Target: copper resistance protein NlpE from Emticicia.

Target sequence: MKNTMLILILSFAYFVAYSQKGGVENEPYSTTSSKPFPSGKDVYGIFEGRGACQELAAVLKREVSADCYKTKWSLYLYQNPDTQAPATYVLEGSFYRQAIRKGNWRMTKGTKSDPDDIVFELEADNQQTIYLMKGDDNVLFFLDNDKNILTGNEHFNYTLNRVQKKLVE

Starting nanobody, numbered sequentially along the chain: QVQLQESGGGLVQAGGSLRLSCKASGITFSESNMTWYRQAPGKERELVALISSDDYIFTVDSVKGRFTISRDNVQNTVYLEMNNLKPEDTAVYYCNAYDLDSEGEYWGQGTQVTVSS

Backbone model:
């Protein structure tokens, strides 16, 4: 029993580290030759995050397979390059691999906890709006449909973290 | 490779204080969002506090005013100062890092905090 506990602890640590890093480790994002990265004054930011599949599916009013465990998202936010007003967005990843989610986004104010919090609203035709609270330029927090921050889950935070990419200015 | 090592947990009486530390290696610490999570027995893991790479701080309402997150980019360490501890704060506390430079997410092994009444 004690040896089983030690093995589980080590396996858990390896599992977490491996699953969090395994897909990115061998293919650095910083290449000068490869990818059509969005760049320039019309890009507000690019964010990545993971979340709990069943909980996010419920918020988005989507049915998912019972074995859906985790989401992985990449969010591209675009702005008017002269005014910096919100424009369009692209959301790729879980739920959106076959049909990439696109639409307009806007800034509003107010979460359940604080009327001065900045909220990003990601709209799409015939789909539940996605609500995100802005922390700063580096982190967004996923909100439920009542604009409560989602903070309690087994293995996942509900954050989207800004990614650094080598972009041509 | 990446290591996050928590320390500073232990047994404390209600009303007491603890300071948790998480020392990081193998990440670009100054370009990382650092987060403390906790998990009580039989409960889901929950966010407690986050400090971004630009020192933005978020703290959940249940511990606001009692817990303070901070970072030291020279020592590559994030801290959680826990004051006025209550029995409901009893949990394993986990350090989490999202390295914005490498786009990797990492977890520590956790440190036990037990608050006796």
């Amino acid at each position: 029993m004690k040896n089983t506990m030690l093995i589980l602890i080590l396996s858990f640590a390896y599992f977490v580290a491996y699953s969090q890093k395994g897909g990115v480790e061998n293919e650095p994002y910083s290449t000068t030759s490869s990818k059509p990265f969005p760049s320039g004054k019309d890009v507000y930011g690019i964010f990545e995050g993971r979340g709990a599949c069943q909980e996010l599916a419920a918020v988005l009013k989507r049915e998912v397979s019972a074995d859906c465990y985790k989401t992985k998202w990449s969010l591209y936010l675009y702005q008017n390059p002269d005014t910096q007003a919100p424009a369009t967005y692209v959301l790729e990843g879980s739920f959106y691999r076959q049909a990439i989610r696109k639409g307009n986004w806007r800034m509003t104010k107010g979460t359940k906890s604080d009327p001065d919090d900045i909220v990003f609203e990601l709209e799409a035709d015939n789909q539940q709006t996605i609500y995100l609270m802005k922390g700063d330029d580096n982190v967004l927090f996923f909100l439920d449909n009542d604009k409560n921050i989602l903070t309690g889950n087994e293995h996942f935070n509900y954050t989207l973290n800004r990614v650094q990419k080598k972009l041509v200015e | 490779q990446v290591q996050l090592q928590e320390s500073g947990g232990g047994l404390v009486q209600a009303g007491g204080s603890l300071r948790l530390s998480c020392k990081a290696s193998g990440i670009t610490f100054s370009e990382s969002n650092m987060t403390w999570y906790r998990q009580a027995p039989g409960k889901e893991r929950e966010l407690v506090a986050l400090i971004s790479s630009d020192d933005y701080i978020f703290t959940v309402d249940s511990v606001k005013g009692r817990f303070t997150i901070s970072r030291d980019n020279v020592q590559n360490t994030v801290y959680l100062e826990m004051n006025n501890l209550k029995p409901e704060d009893t949990a394993v506390y986990y350090c989490n890092a999202y390295d914005l430079d490498s786009e990797g997410e990492y977890w520590g092994q956790g440190t036990q905090v037990t608050v006796s009444s």

Every structure here, and every verdict on binding, comes from computation rather than measurement.

## Design 1

Q: Binder Ser53 and Asp54, in CDR2, hydrogen-bond to target Asn138, while Tyr56 lies against target Gly135, Asp136, Val139 and Phe141. What do Ser53 to Thr, Asp54 to Glu and Tyr56 to Asp do to binding?

A: They are predicted to impair it severely, leaving no reliable pose. Replacing a ring with an acid beside target Asp136 may be costly, though no mutation is isolated. The starting nanobody remains the template, the best design so far.

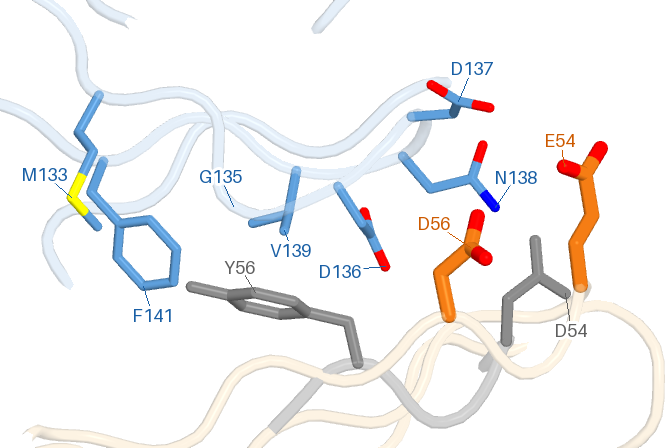
Tyr56 to Asp and Asp54 to Glu near target Asp136, Asn138 and Phe141, with old side chains gray, new ones orange and target residues blue. Only one of the repeated predictions is pictured each time, with dashes for its possible hydrogen bonds; only those that persist from model to model count as bonds in the text.

## Design 2

Q: Binder Asp54 hydrogen-bonds to target Asn138 but sits near the like-charged Asp136. Would Asp54 to Ser bind better or worse than the template?

A: Worse, by prediction, so the template stays. Serine keeps the hydrogen bond and removes the repulsion, so the contacts do not explain the drop.

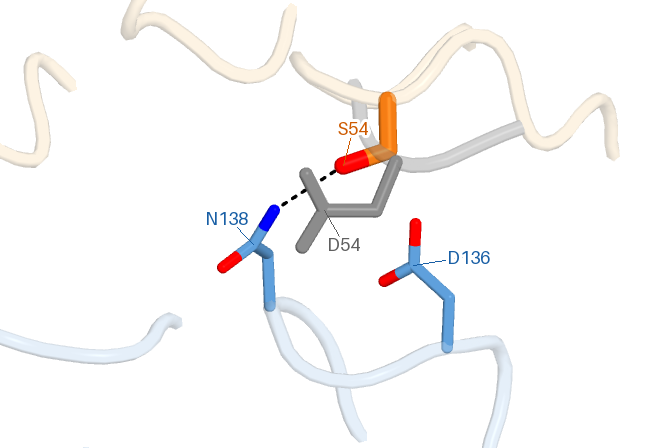
Asp54 to Ser beside target Asp136 and Asn138.

## Design 3

Q: In CDR3, binder Tyr98 hydrogen-bonds to target Glu48 and rests on Asn161, while binder Glu103 touches target Val163. With Tyr98 to Lys and Glu103 to Arg, is binding increased, decreased or unchanged?

A: Predicted binding is greatly decreased, and the pair is dropped. No dependable complex emerges. Positive charges might seem to suit target Glu48, but perhaps cannot make up for the lost ring.

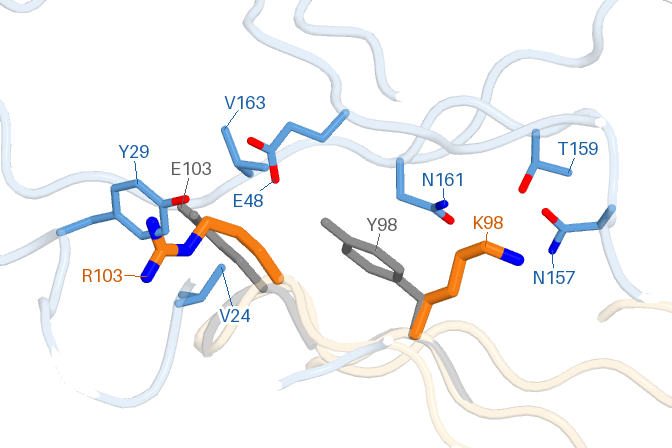
Tyr98 to Lys and Glu103 to Arg, overlaid on the template's pose near target Glu48, Asn161 and Val163.

## Design 4

Q: In what direction would Tyr98 to Asp alone move binding, given the tyrosine's contacts with target Glu48 and Asn161?

A: Sharply downward in the model, with no trustworthy pose, so Tyr98 stays. Aspartate probably covers too little surface and brings negative charge toward target Glu48.

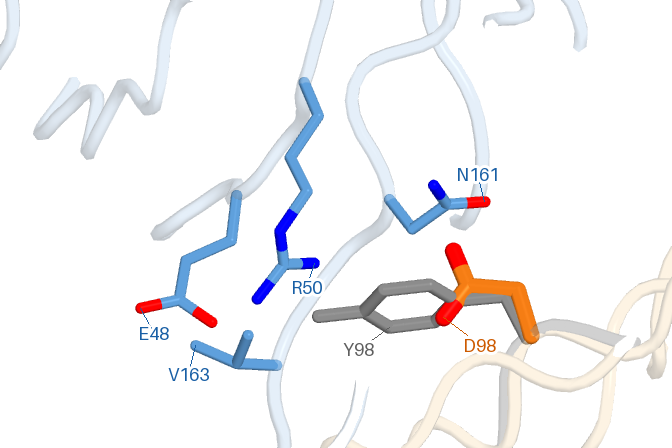
Tyr98 to Asp, overlaid on the template's pose near target Glu48, Arg50 and Asn161.

## Design 5

Q: Binder Tyr56 covers the target patch around Val139 and Phe141, and Tyr98 reaches target Glu48 and Asn161. Are Tyr56 to Asn and Tyr98 to Phe tolerated?

A: No, predicted affinity falls steeply, and neither is kept. The binder cannot be placed with confidence. Phenylalanine retains a ring whereas asparagine does not, which makes position 56 the likelier, though unproven, cause.

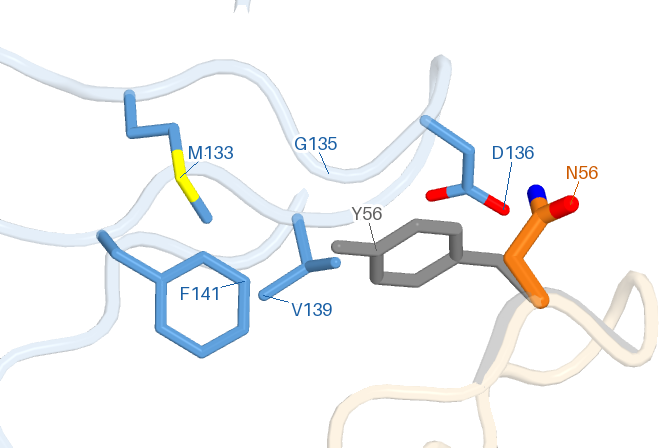
Tyr56 to Asn, overlaid on the template's pose near target Asp136, Val139 and Phe141.

## Design 6

Q: Binder Glu31, in CDR1, has no steady contact, Ser53 bonds to target Asn138, and Tyr56 lies over target Val139 and Phe141. How do Glu31 to Lys, Ser53 to Tyr and Tyr56 to Lys affect binding?

A: They badly impair computed binding, and the template stands. With the pose uncertain, one can only suspect crowding at 53 or lost aromatic packing at 56.

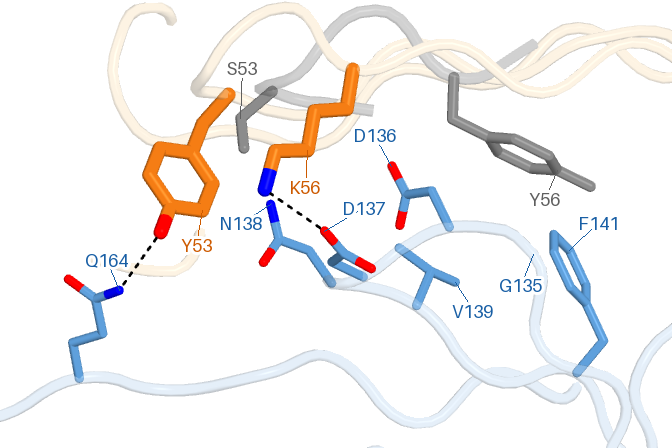
Ser53 to Tyr and Tyr56 to Lys near target Asp136, Asn138 and Phe141.

## Design 7

Q: Binder Phe58, in CDR2, touches target Met133, Phe141 and Ile149. Binder Leu100, in CDR3, touches target Asn138, Asn161 and Arg162. Should a variant with Phe58 to Leu and Leu100 to Met bind better or worse?

A: Better, according to the prediction, and it becomes the template. Leu58 retains only target Phe141. Met100 keeps target Asn138 and Arg162 and trades Asn161 for Lys165. Flexible methionine may fit this loop better, but the credit belongs to the pair.

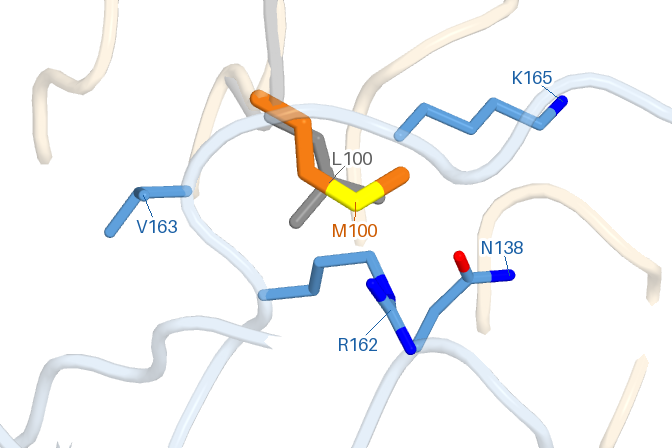
Leu100 to Met near target Asn138, Arg162 and Lys165, with the old binder overlaid on the new pose.

## Design 8

Q: Binder Ser52, in CDR2, hydrogen-bonds to target Asp136, and Tyr98 to target Glu48. Do Ser52 to Thr and Tyr98 to Phe increase binding, decrease it or leave it unchanged?

A: They decrease predicted binding and are set aside. Thr52 keeps its bond and presses against target Asp136 and Val139. Phe98 touches target Asn161 and Val163 but cannot bond to Glu48. The binder shifts, and its framework Tyr37 loses a hydrogen bond to target Asn157. The added packing may not repay these losses in this setting.

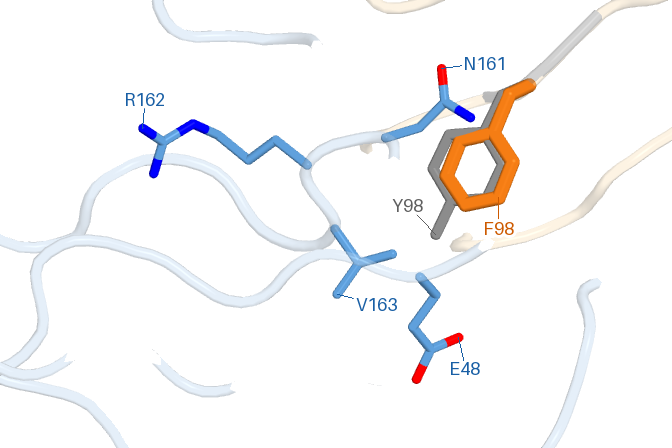
Tyr98 to Phe near target Glu48, Asn161 and Val163, with the old binder overlaid on the new pose.

## Design 9

Q: Binder Asn33, in CDR1, touches target Val139 and hydrogen-bonds to Asn161. Binder Leu58 meets target Phe141, and Tyr98 meets target Glu48 and Asn161. Which way do Asn33 to Asp, Leu58 to Ile and Tyr98 to His move binding?

A: Far downward in the calculation, so none is kept. No credible pose is found. Altering both neighbors of target Asn161 may be too disruptive, but the effects cannot be separated.

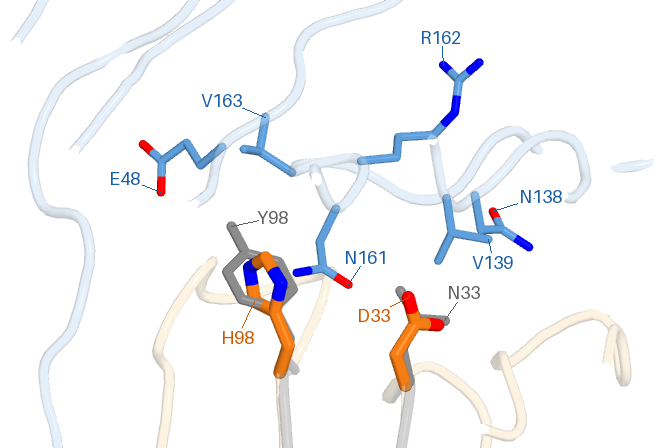
Asn33 to Asp and Tyr98 to His, overlaid on the template's pose near target Glu48, Val139 and Asn161.

## Design 10

Q: In the current template, binder Asp54 still sits by target Asp136 and Asn138, and also forms a salt bridge with Lys165. Is Asp54 to Ser tolerated here?

A: No, predicted affinity drops, and Asp54 stays. Ser54 bonds to target Asn138, and the pose moves, bringing binder Glu44 against target Asn153. Losing the salt bridge may contribute, although design 2 declined with no bridge to lose.

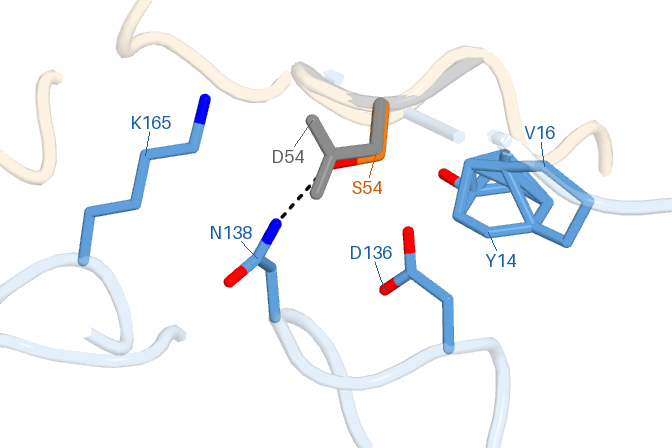
Asp54 to Ser near target Asp136, Asn138 and Lys165, with the old binder overlaid on the new pose.

## Design 11

Q: Binder Ser30, in CDR1, grazes target Lys165, Leu58 contacts target Phe141, and Glu105, in CDR3, forms a salt bridge with target Arg50. What do Ser30 to Trp, Leu58 to Thr and Glu105 to Leu do to binding?

A: They are expected to impair it greatly, and the template is unchanged. The pose becomes unreliable. Added bulk, a more polar residue at 58 and the lost charge pair could each matter.

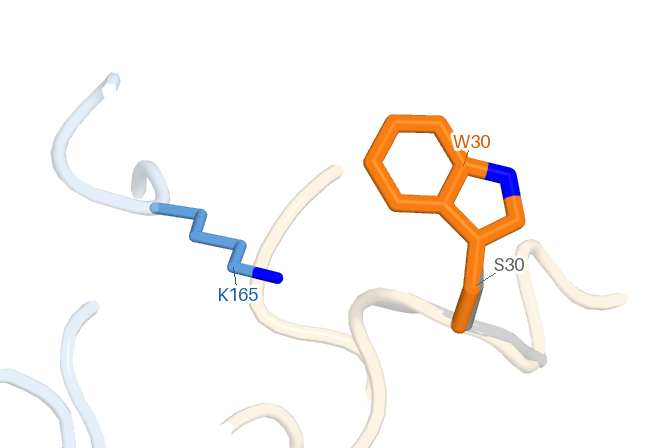
Ser30 to Trp, overlaid on the template's pose near target Lys165.

## Design 12

Q: Binder Glu31 now touches target Lys165, and Tyr56 still spans target Gly135, Asp136, Val139 and Phe141. Would Glu31 to Trp with Tyr56 to Lys bind better or worse?

A: Much worse, as modelled, and both are discarded. No convincing arrangement appears. Every design replacing Tyr56 has fared this way, suggesting that its ring matters, though it never changes alone.

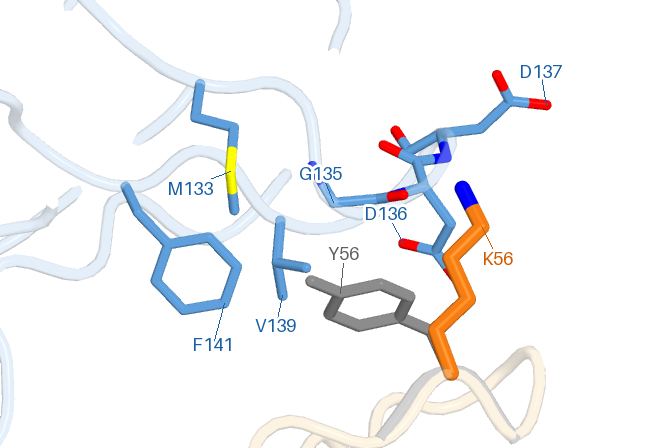
Tyr56 to Lys, overlaid on the template's pose near target Asp136, Val139 and Phe141.

## Design 13

Q: Binder Asn33 sits against target Val139 and hydrogen-bonds to Asn161. After Asn33 to Arg, is binding increased, decreased or unchanged?

A: Strongly decreased in the prediction, with no secure pose, so Asn33 stays. A long, charged side chain probably cannot fit where the compact amide makes its bond.

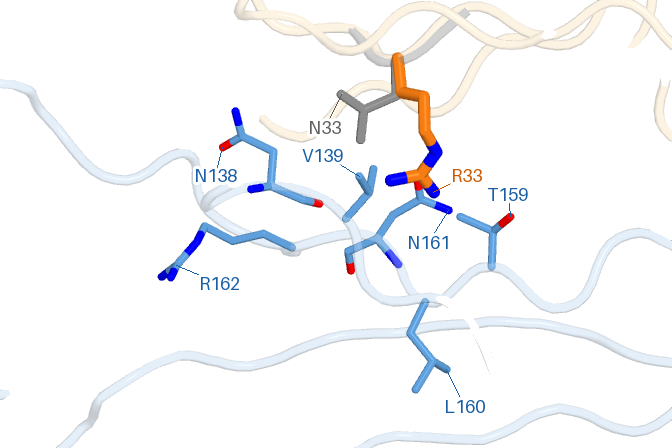
Asn33 to Arg, overlaid on the template's pose near target Asn138, Val139 and Asn161.

## Design 14

Q: Binder Asp101, in CDR3, makes no lasting target contact. In what direction, if any, would Asp101 to Ile move binding?

A: Upward, by prediction, giving a new template. Ile101 lies against target Gln164. As the pose adjusts, binder Met100 also reaches target Gln164, and binder Ser52 meets target Val139. Exchanging an unpaired charge for a nonpolar side chain likely lets CDR3 settle against this target loop.

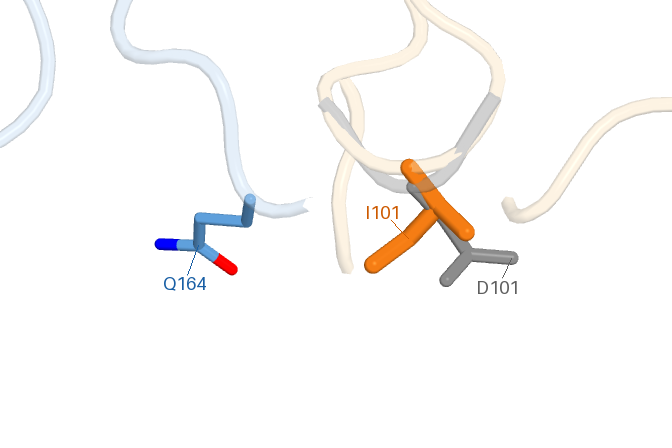
Asp101 to Ile beside target Gln164.

## Design 15

Q: Binder Asp54 bonds to target Asn138 near Asp136, now without its salt bridge. Binder Tyr98 contacts target Glu48 and Asn161, and binder Glu103 touches target Val163 close to the like-charged Glu48. Are Asp54 to Ser, Tyr98 to Phe and Glu103 to Gly tolerated?

A: Yes, and predicted affinity even improves, so all are kept. Ser54 preserves its bond, Phe98 rests on target Asn161 and Val163, and Gly103 only brushes target Glu48 and Val163. Binder Asn33 and Ser52 lose contact with target Val139. Removing acids near target acids may outweigh the lost bond to Glu48. Ser54 and Phe98 both appeared in poorer designs, so context seems to matter, and no single mutation earns the credit.

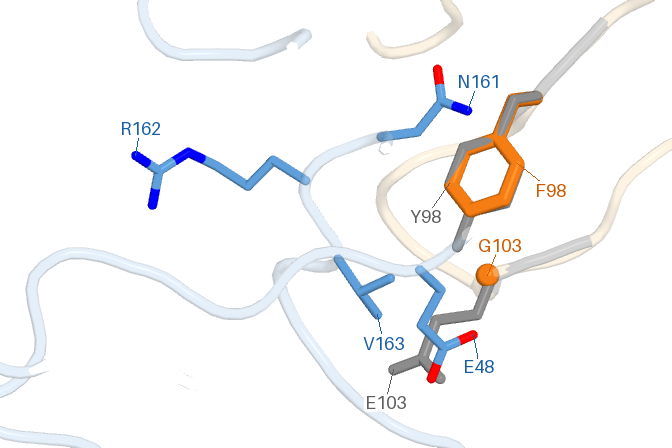
Tyr98 to Phe and Glu103 to Gly near target Glu48, Asn161 and Val163, with the old binder overlaid on the new pose.

## What this target wants

Design 15 is the best overall, with a confidently modelled interface and far better predicted binding than the start. It carries Asp54 to Ser, Phe58 to Leu, Tyr98 to Phe, Leu100 to Met, Asp101 to Ile and Glu103 to Gly.

Final sequence: QVQLQESGGGLVQAGGSLRLSCKASGITFSESNMTWYRQAPGKERELVALISSSDYILTVDSVKGRFTISRDNVQNTVYLEMNNLKPEDTAVYYCNAFDMISGGEYWGQGTQVTVSS

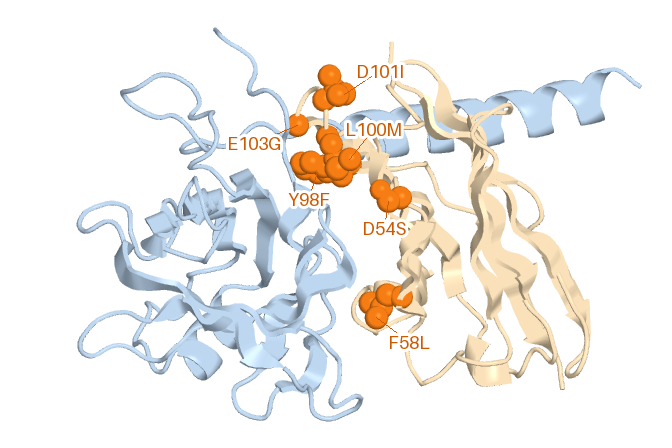
The final complex, with the target pale blue, the binder pale orange and the mutated side chains as orange spheres.

The predictions favor covering the target's strand residues Val139 and Phe141 with an aromatic Tyr56, supported by Leu50 and Leu58. Small polar side chains at binder positions 33, 52, 53 and 54 supply hydrogen bonds to target Asp136, Asn138 and Asn161.

In CDR3, they favor Phe or Tyr at 98 against target Asn161, and nonpolar Met100 and Ile101 along the stretch from target Arg162 to Gln164. The best design also pairs binder Glu105 with target Arg50, and framework Tyr37 with target Asn157.

The predictions argue against arginine at 33, charge at 98 and, less directly, replacing Tyr56. Removing the acids at 54 and 103 is favored only together with Phe98, so such changes are best judged in combination.